User: A phenylalanine sits amid the helical binding site of this target, a DUF2508 domain-containing protein from Eubacteriales. How does my 94-residue minibinder meet it?

Target: MSLKNNFNFAAYDDNSNQLSEEEFLLKNIEIAKRALDTAYSNFDIVTDPELIDSCIYEVKAMQLKYEYLINQAKQMNIIAKIQ

Starting binder: MSNEELKEEMSKVLDRLRSFIEREFKDSVSLEYYELVLDSIVDSLNDAETEEDIDDFLTRAKGHLKLIKVLMGDNEELEELMKEVEEIEDRYKS

In silico complex, binder last:
């Protein structure tokens, strides 16, 4: 049965799935934000030239993950909930 | 070059860098972090009082510019700004 055929049940099953997906997405965004903040903090204090590049690429990895999750939140129209 | 002269020249470069980032990333969800990087660099320059502070600022500024390059990829205007930082550093340390 397609989800289109369950429009009223979408408030029950599909909205429950979307609320669960929203909750997991918001949680993952919070985790990614903390990881990104940590990566920036480590970069900001690094003094060893051999570690500077490692810190830079860690920031890039966390930035890409954070941006991916934010874009998912935009598609779900829940950006206002991230604060 | 004196510490005051370095601060004047670097402040102009950092102003141009901020305008560049705000223009290039105005619709990016990552703009807030690019602004944080700039604020950290600007604070380091404004708080610098000694040659050691200036050397620390230059090390941090070059590291942060490298980070921006990795995050955004190749860009001619960014490369020009990075060259200006290196040229100012060379005059300061000569």
């Amino acid at each position: 049965m397609s989800l289109k055929n369950n429009f009223n049940f979408a408030a029950y099953d599909d909205n429950s799935n979307q609320l669960s997906e929203e909750e997991f997405l918001l949680k993952n965004i919070e985790i990614a934000k903390r990881a990104l903040d940590t990566a920036y903090s480590n970069f900001d204090i690094v003094t060893d030239p051999e570690l500077i590049d490692s810190c830079i690429y860690e920031v890039k990895a966390m930035q890409l993950k954070y941006e991916y999750l934010i874009n998912q939140a935009k598609q779900m129209n829940i950006i206002a909930k991230i604060q | 070059m004196s510490n005051e002269e370095l601060k004047e020249e670097m402040s102009k470069v950092l102003d141009r860098l901020r305008s560049f980032i705000e223009r290039e990333f105005k619709d990016s969800v990552s703009l807030e972090y690019y602004e944080l990087v700039l604020d950290s660099i600007v604070d380091s320059l404004n708080d610098a009082e000694t040659e050691e502070d200036i050397d620390d600022f230059l090390t941090r500024a070059k590291g942060h510019l490298k980070l921006i390059k990795v995050l955004m990829g190749d860009n001619e205007e960014l490369e020009e700004l990075m060259k200006e930082v290196e040229e100012i550093e060379d005059r300061y340390k000569s």

Advisor: All structures and binding outcomes here come from computation, not measurement. That phenylalanine, F43, meets H64 and L67 on the binder's third helix, while the second helix reaches target K33, Y40 and Q63.

User: What would you expect binder mutation L67M to do to binding?

Advisor: Probably weaken it. Methionine touches the same target residues as leucine: Y40, F43, I56 and V59. The contacts leave the loss unexplained, though a more flexible chain may cost more to hold in place.

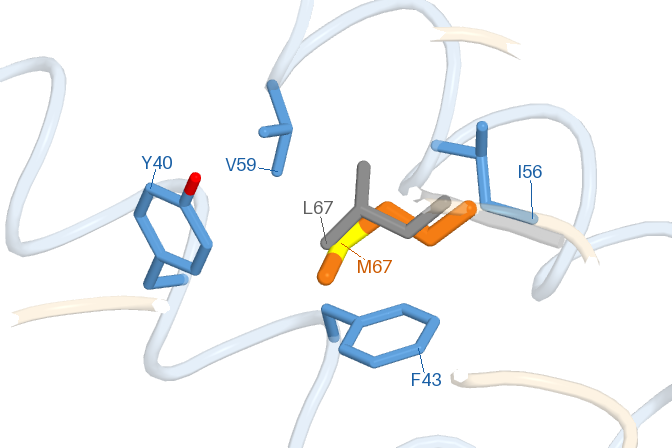
L67M beside target Y40, F43, I56 and V59, with the old side chain gray, the new orange and target residues blue. These views use one predicted model apiece and draw its polar contacts as dashes; only those that persist from model to model count as bonds in the text.

User: True or false: E32D+L67V binds less tightly than the best design so far.

Advisor: True, far less tightly, by prediction. Binder E32, on helix 2, forms a salt bridge with target K33, and L67 sits against hydrophobic side chains. With both shortened, the binder cannot be placed reliably, and this trial cannot separate their effects.

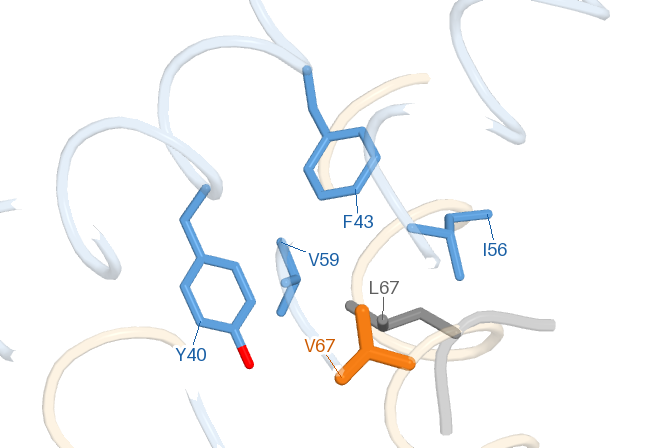
L67V with target Y40, F43, I56 and V59.

User: Does L67V alone undermine binding?

Advisor: Yes, predicted binding falls sharply, again with no dependable placement, so this mutation suffices for a large loss. Valine probably falls short of the target patch that leucine reaches, and its branching near the backbone suits helices less well.

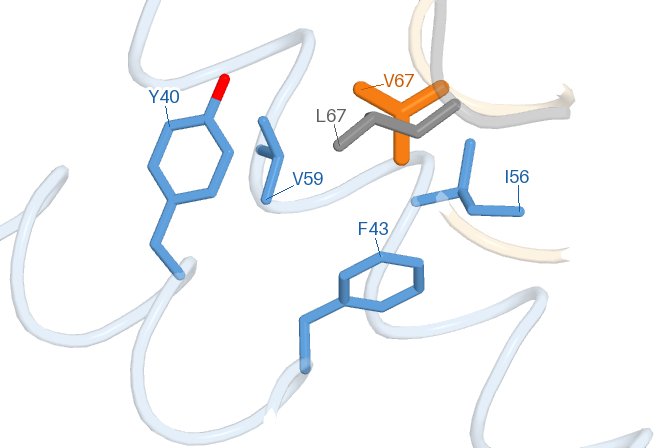
L67V alone, beside target Y40, F43, I56 and V59.

User: Is K66Y+L67H a stronger or weaker binder?

Advisor: Much weaker, as modelled. Binder K66, on helix 3, pairs with target D53 and touches I56; the variant's contacts are too uncertain to describe. Losing that charge or putting polar histidine against a hydrophobic patch could each hurt.

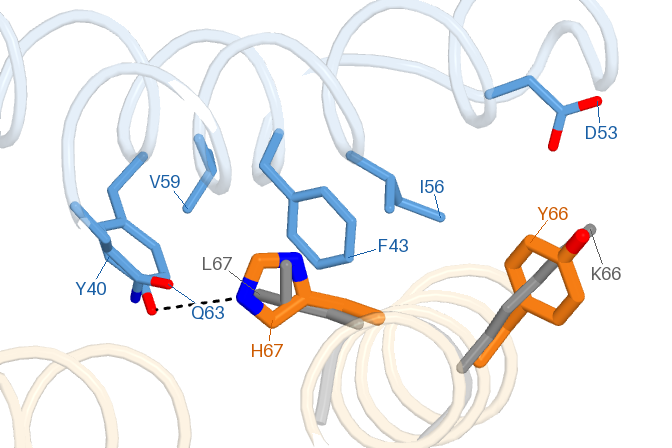
K66Y+L67H near target Y40, F43, D53, I56 and V59.

User: How should L67F rank against the best design so far?

Advisor: Below it in predicted binding. Phenylalanine keeps leucine's partners, but binder H64 loses target F43 and binder L71 loses its packing with target K60, although binder Y34 gains target Q63. The larger ring may displace its neighbours.

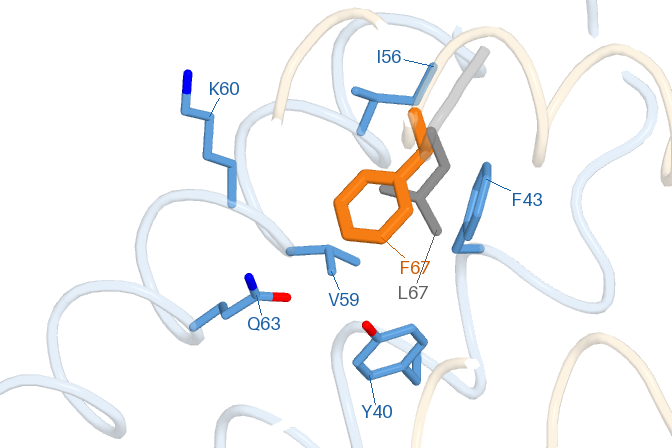
L67F among target Y40, F43, I56, V59, K60 and Q63.

User: Does R60K tend to improve or spoil binding?

Advisor: It is predicted to improve it, replacing the start as the best design so far. Arginine on binder helix 3 forms a salt bridge with target D44, which lysine only grazes, and binder V29 loses target E67. These contacts do not explain the gain.

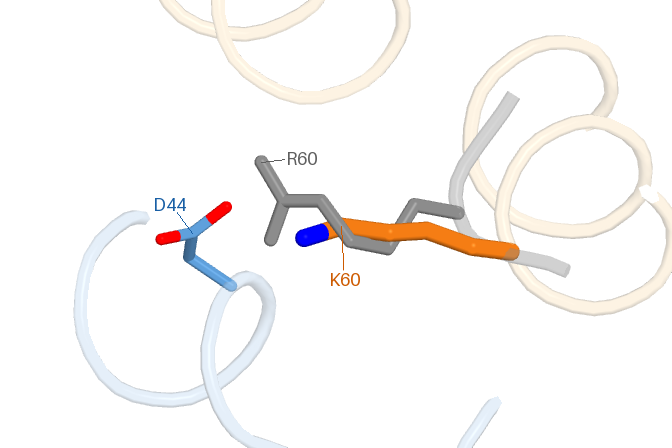
R60K beside target D44.

User: What would you expect from L71S?

Advisor: Weaker predicted binding. This helix 3 leucine rests against target V59, K60 and Q63. Serine keeps the backbone hydrogen bond to target K60 and adds a hydrogen bond to Q63, but these apparently cannot replace the nonpolar packing. Among other shifts, binder S30 loses its bonds to target Q63 and E67.

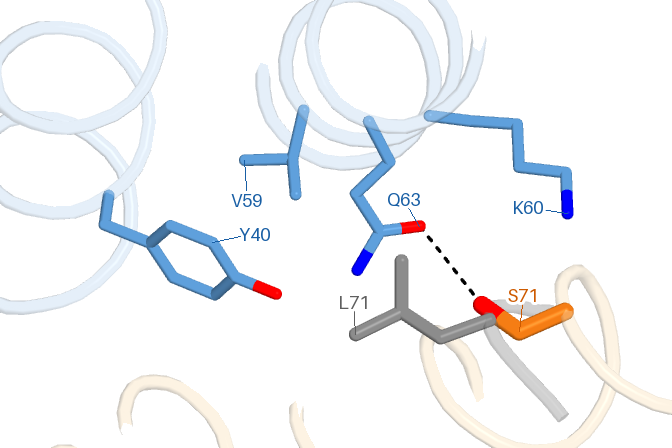
L71S with target Y40, V59, K60 and Q63.

User: True or false: G63F+V70F binds less tightly than the best design so far.

Advisor: True, according to the prediction. On binder helix 3, G63 scarcely reaches the target, whereas F63 meets its T47, P49 and I52. Binder F70 keeps valine's target partners, I56, Y57 and K60, while binder L71 loses target Q63. Either ring might shift the helix.

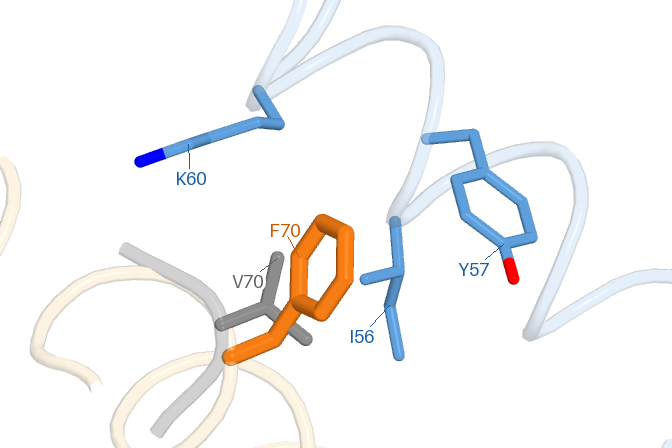
V70F against target I56, Y57 and K60.

User: Does H64F undermine what the best design so far does well?

Advisor: No, it is predicted to build on it, and is kept. Both rings touch target F43 from helix 3, but nonpolar phenylalanine plausibly suits that aromatic partner better. Binder K60 also gains a hydrogen bond to the backbone of target D44.

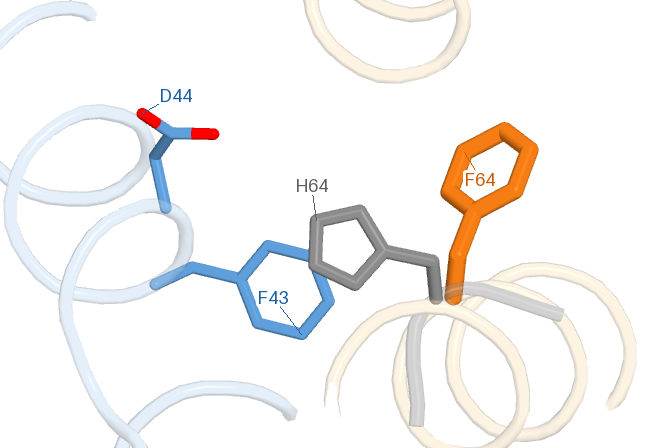
H64F beside target F43 and D44.

User: Is the K60R variant now stronger or weaker?

Advisor: Weaker, as computed. Both binder residues form a salt bridge with target D44 and bond to its backbone, and arginine also touches target T47. Lysine is thus preferred with or without H64F, for reasons the contacts do not reveal.

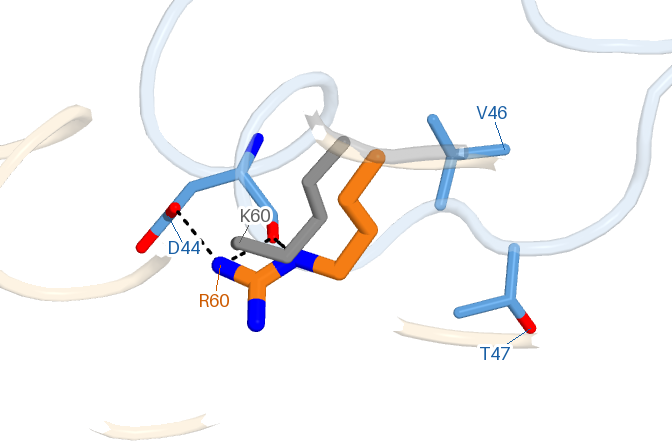
K60R near target D44, V46 and T47.

User: Where should G63D rank?

Advisor: Below the best design so far in modelled binding. Aspartate presses against target F43 and I52, which glycine only skims, probably putting a charge in unsuitably oily surroundings. Binder F64 loses target F43, and binder S40 loses its hydrogen bond to target D44.

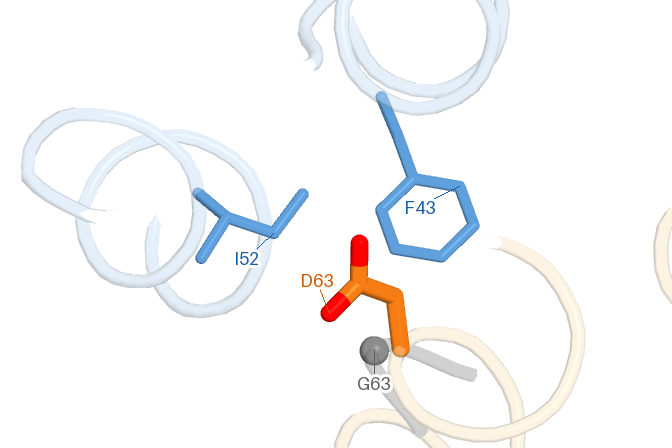
G63D with target F43 and I52.

User: Does K66M+L67S improve or spoil binding?

Advisor: It is predicted to spoil it badly, leaving no trustworthy bound arrangement. Methionine cannot form lysine's salt bridge with target D53, and serine lacks the bulk leucine lays against target F43, I56 and V59. Either loss could contribute.

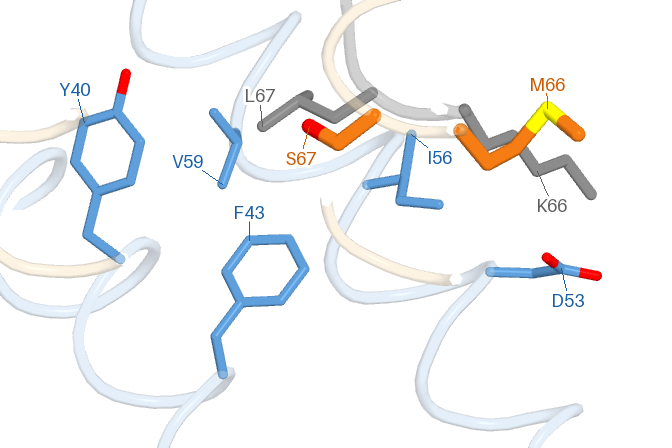
K66M+L67S near target Y40, F43, D53, I56 and V59.

User: What would E22K+V29L do to binding, if anything?

Advisor: Probably nothing: predicted binding is about equal, and neither is kept. Binder position 22, on helix 1, has no lasting target contact with either charge. In the binder's loop, leucine retains valine's contact with target Y66 and adds E67, without evident benefit.

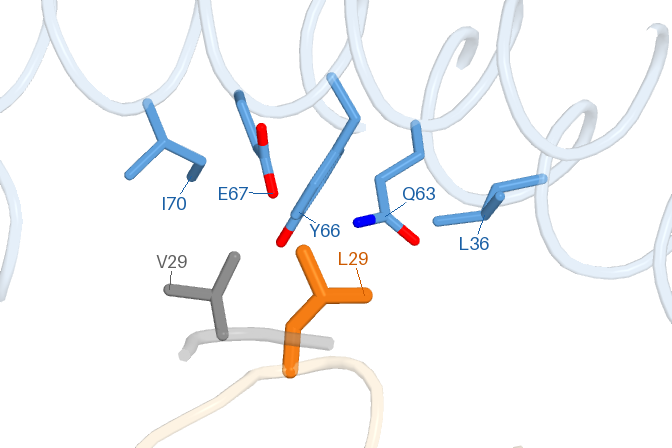
V29L near target L36, Q63, Y66, E67 and I70.

User: True or false: S40M binds less tightly than the best design so far.

Advisor: True, and the predicted loss is large. Serine on binder helix 2 hydrogen-bonds to target D44, while methionine merely lies against it. Covering a carboxylate while removing its polar partner is probably costly.

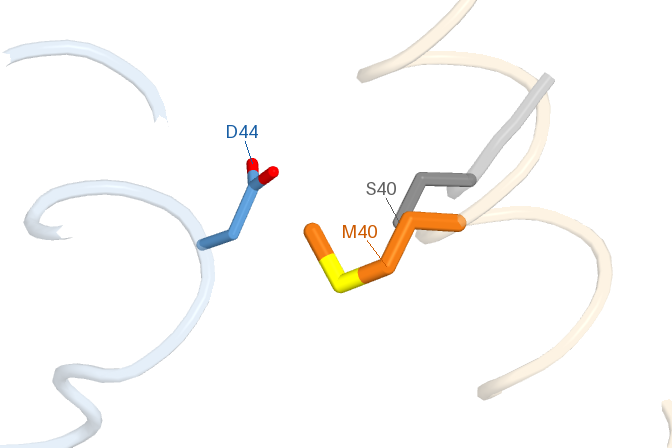
S40M beside target D44.

User: Does D56L undermine binding?

Advisor: No, it keeps pace in the prediction, but is not adopted. On binder helix 3, leucine rests on target T47, which aspartate hardly reaches, and binder K60 gains bonds to the backbone of target F43 and V46. Extra contacts need not bring an advantage.

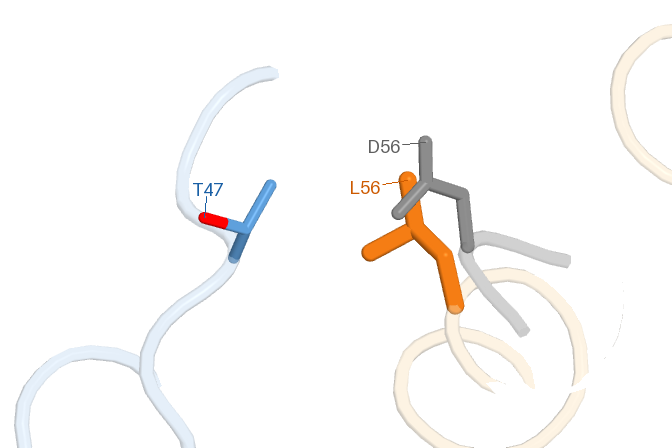
D56L beside target T47.

User: Is S30M+Y33A stronger or weaker?

Advisor: Far weaker, by prediction. On binder helix 2, methionine trades serine's hydrogen bond to target Q63 for added packing against L36 and Y40. Alanine keeps only target Y40, giving up tyrosine's contact with L36 and hydrogen bonds to K33 and D37. Neither mutation is tested alone.

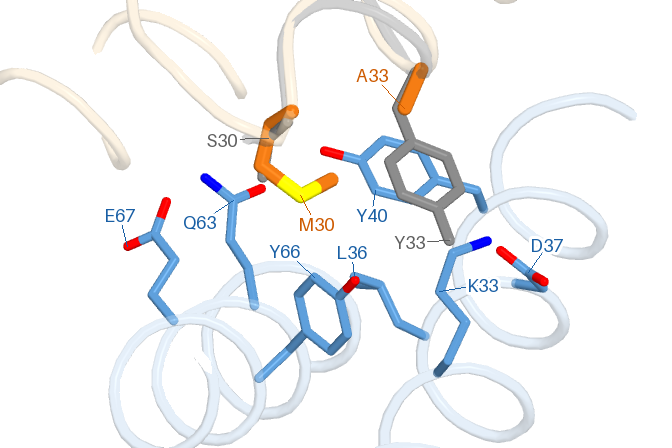
S30M+Y33A near target K33, L36, D37, Y40 and Q63.

User: How should Y33S+Y34L rank?

Advisor: Above the best design so far in predicted binding, so both carry forward. Serine likewise keeps only target Y40, while leucine, also on helix 2, swaps tyrosine's hydrogen bond to target Q63 for packing against Y40. Binder S30 moves its hydrogen bond from Q63 to that same ring, and binder V29 gains target K33. This regrouping may explain the gain, and suggests the previous trial's loss involves more than removing binder Y33.

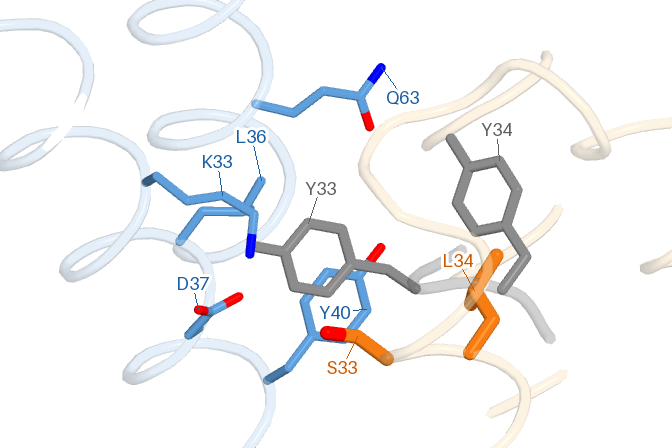
Y33S+Y34L near target K33, L36, D37, Y40 and Q63.

User: Does V37H tend to improve or spoil binding?

Advisor: It is expected to spoil it. On helix 2, histidine keeps valine's contacts with target F43 and D44 and adds a hydrogen bond to D44. However, binder S40 loses its bond to D44, binder K60 its bond to the F43 backbone, and binder T59 its contact with target P49, suggesting crowding.

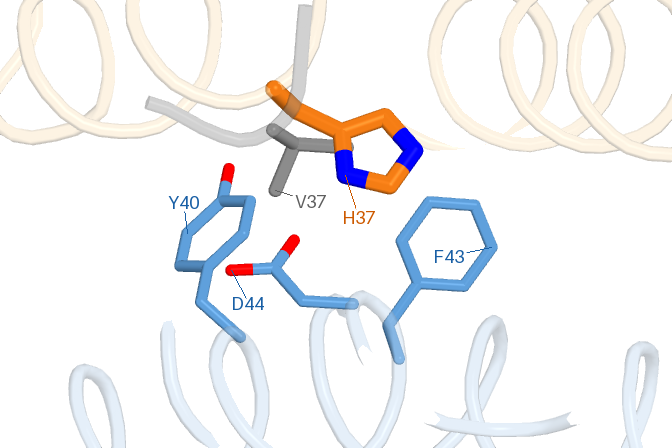
V37H with target Y40, F43 and D44.

User: What would you expect K60M+V70F to do?

Advisor: Weaken predicted binding greatly. Binder K60 now hydrogen-bonds to the backbone of target F43, D44 and V46, where a helix gives way to a loop. Methionine has no amino group to do this and touches target T47 instead, while binder V37 and S40 lose D44. Binder F70 keeps valine's partners and adds a backbone bond to target K60. The lost polar network is a plausible cause, but V70F may contribute.

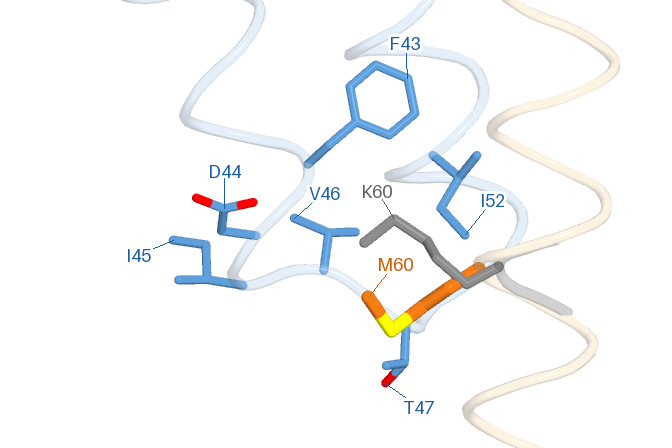
K60M near target F43, D44, V46, T47 and I52.

User: Which design is best overall?

Advisor: The one carrying Y33S+Y34L+R60K+H64F, predicted to bind far better than the start, with a confidently modelled interface.

Final binder: MSNEELKEEMSKVLDRLRSFIEREFKDSVSLESLELVLDSIVDSLNDAETEEDIDDFLTKAKGFLKLIKVLMGDNEELEELMKEVEEIEDRYKS

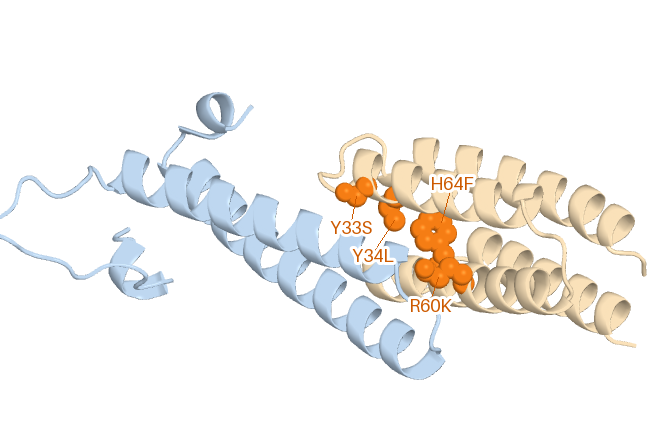
The final complex, with the target pale blue, the binder pale orange and side chains that differ from the start as orange spheres.

User: What does this target want from a binder?

Advisor: The predictions favor a closely fitted hydrophobic centre. Binder position 67 needs leucine against target Y40, F43, I56 and V59, with phenylalanine at 64 beside target F43. Binder V70 and L71 extend that surface, and binder K66 pairs with target D53, although positions 66 and 70 are never changed alone.

Around target D44, they favor binder lysine at 60 for the backbone, serine at 40 for the carboxylate and compact valine at 37. Against target Y40, they favor binder S33 and L34 together, with S30 supplying a hydrogen bond.

They disfavor reshaping binder L67, making position 71 small and polar, placing aspartate at 63, or adding bulk at 37 or 40 that disturbs the hydrogen bonds around target D44.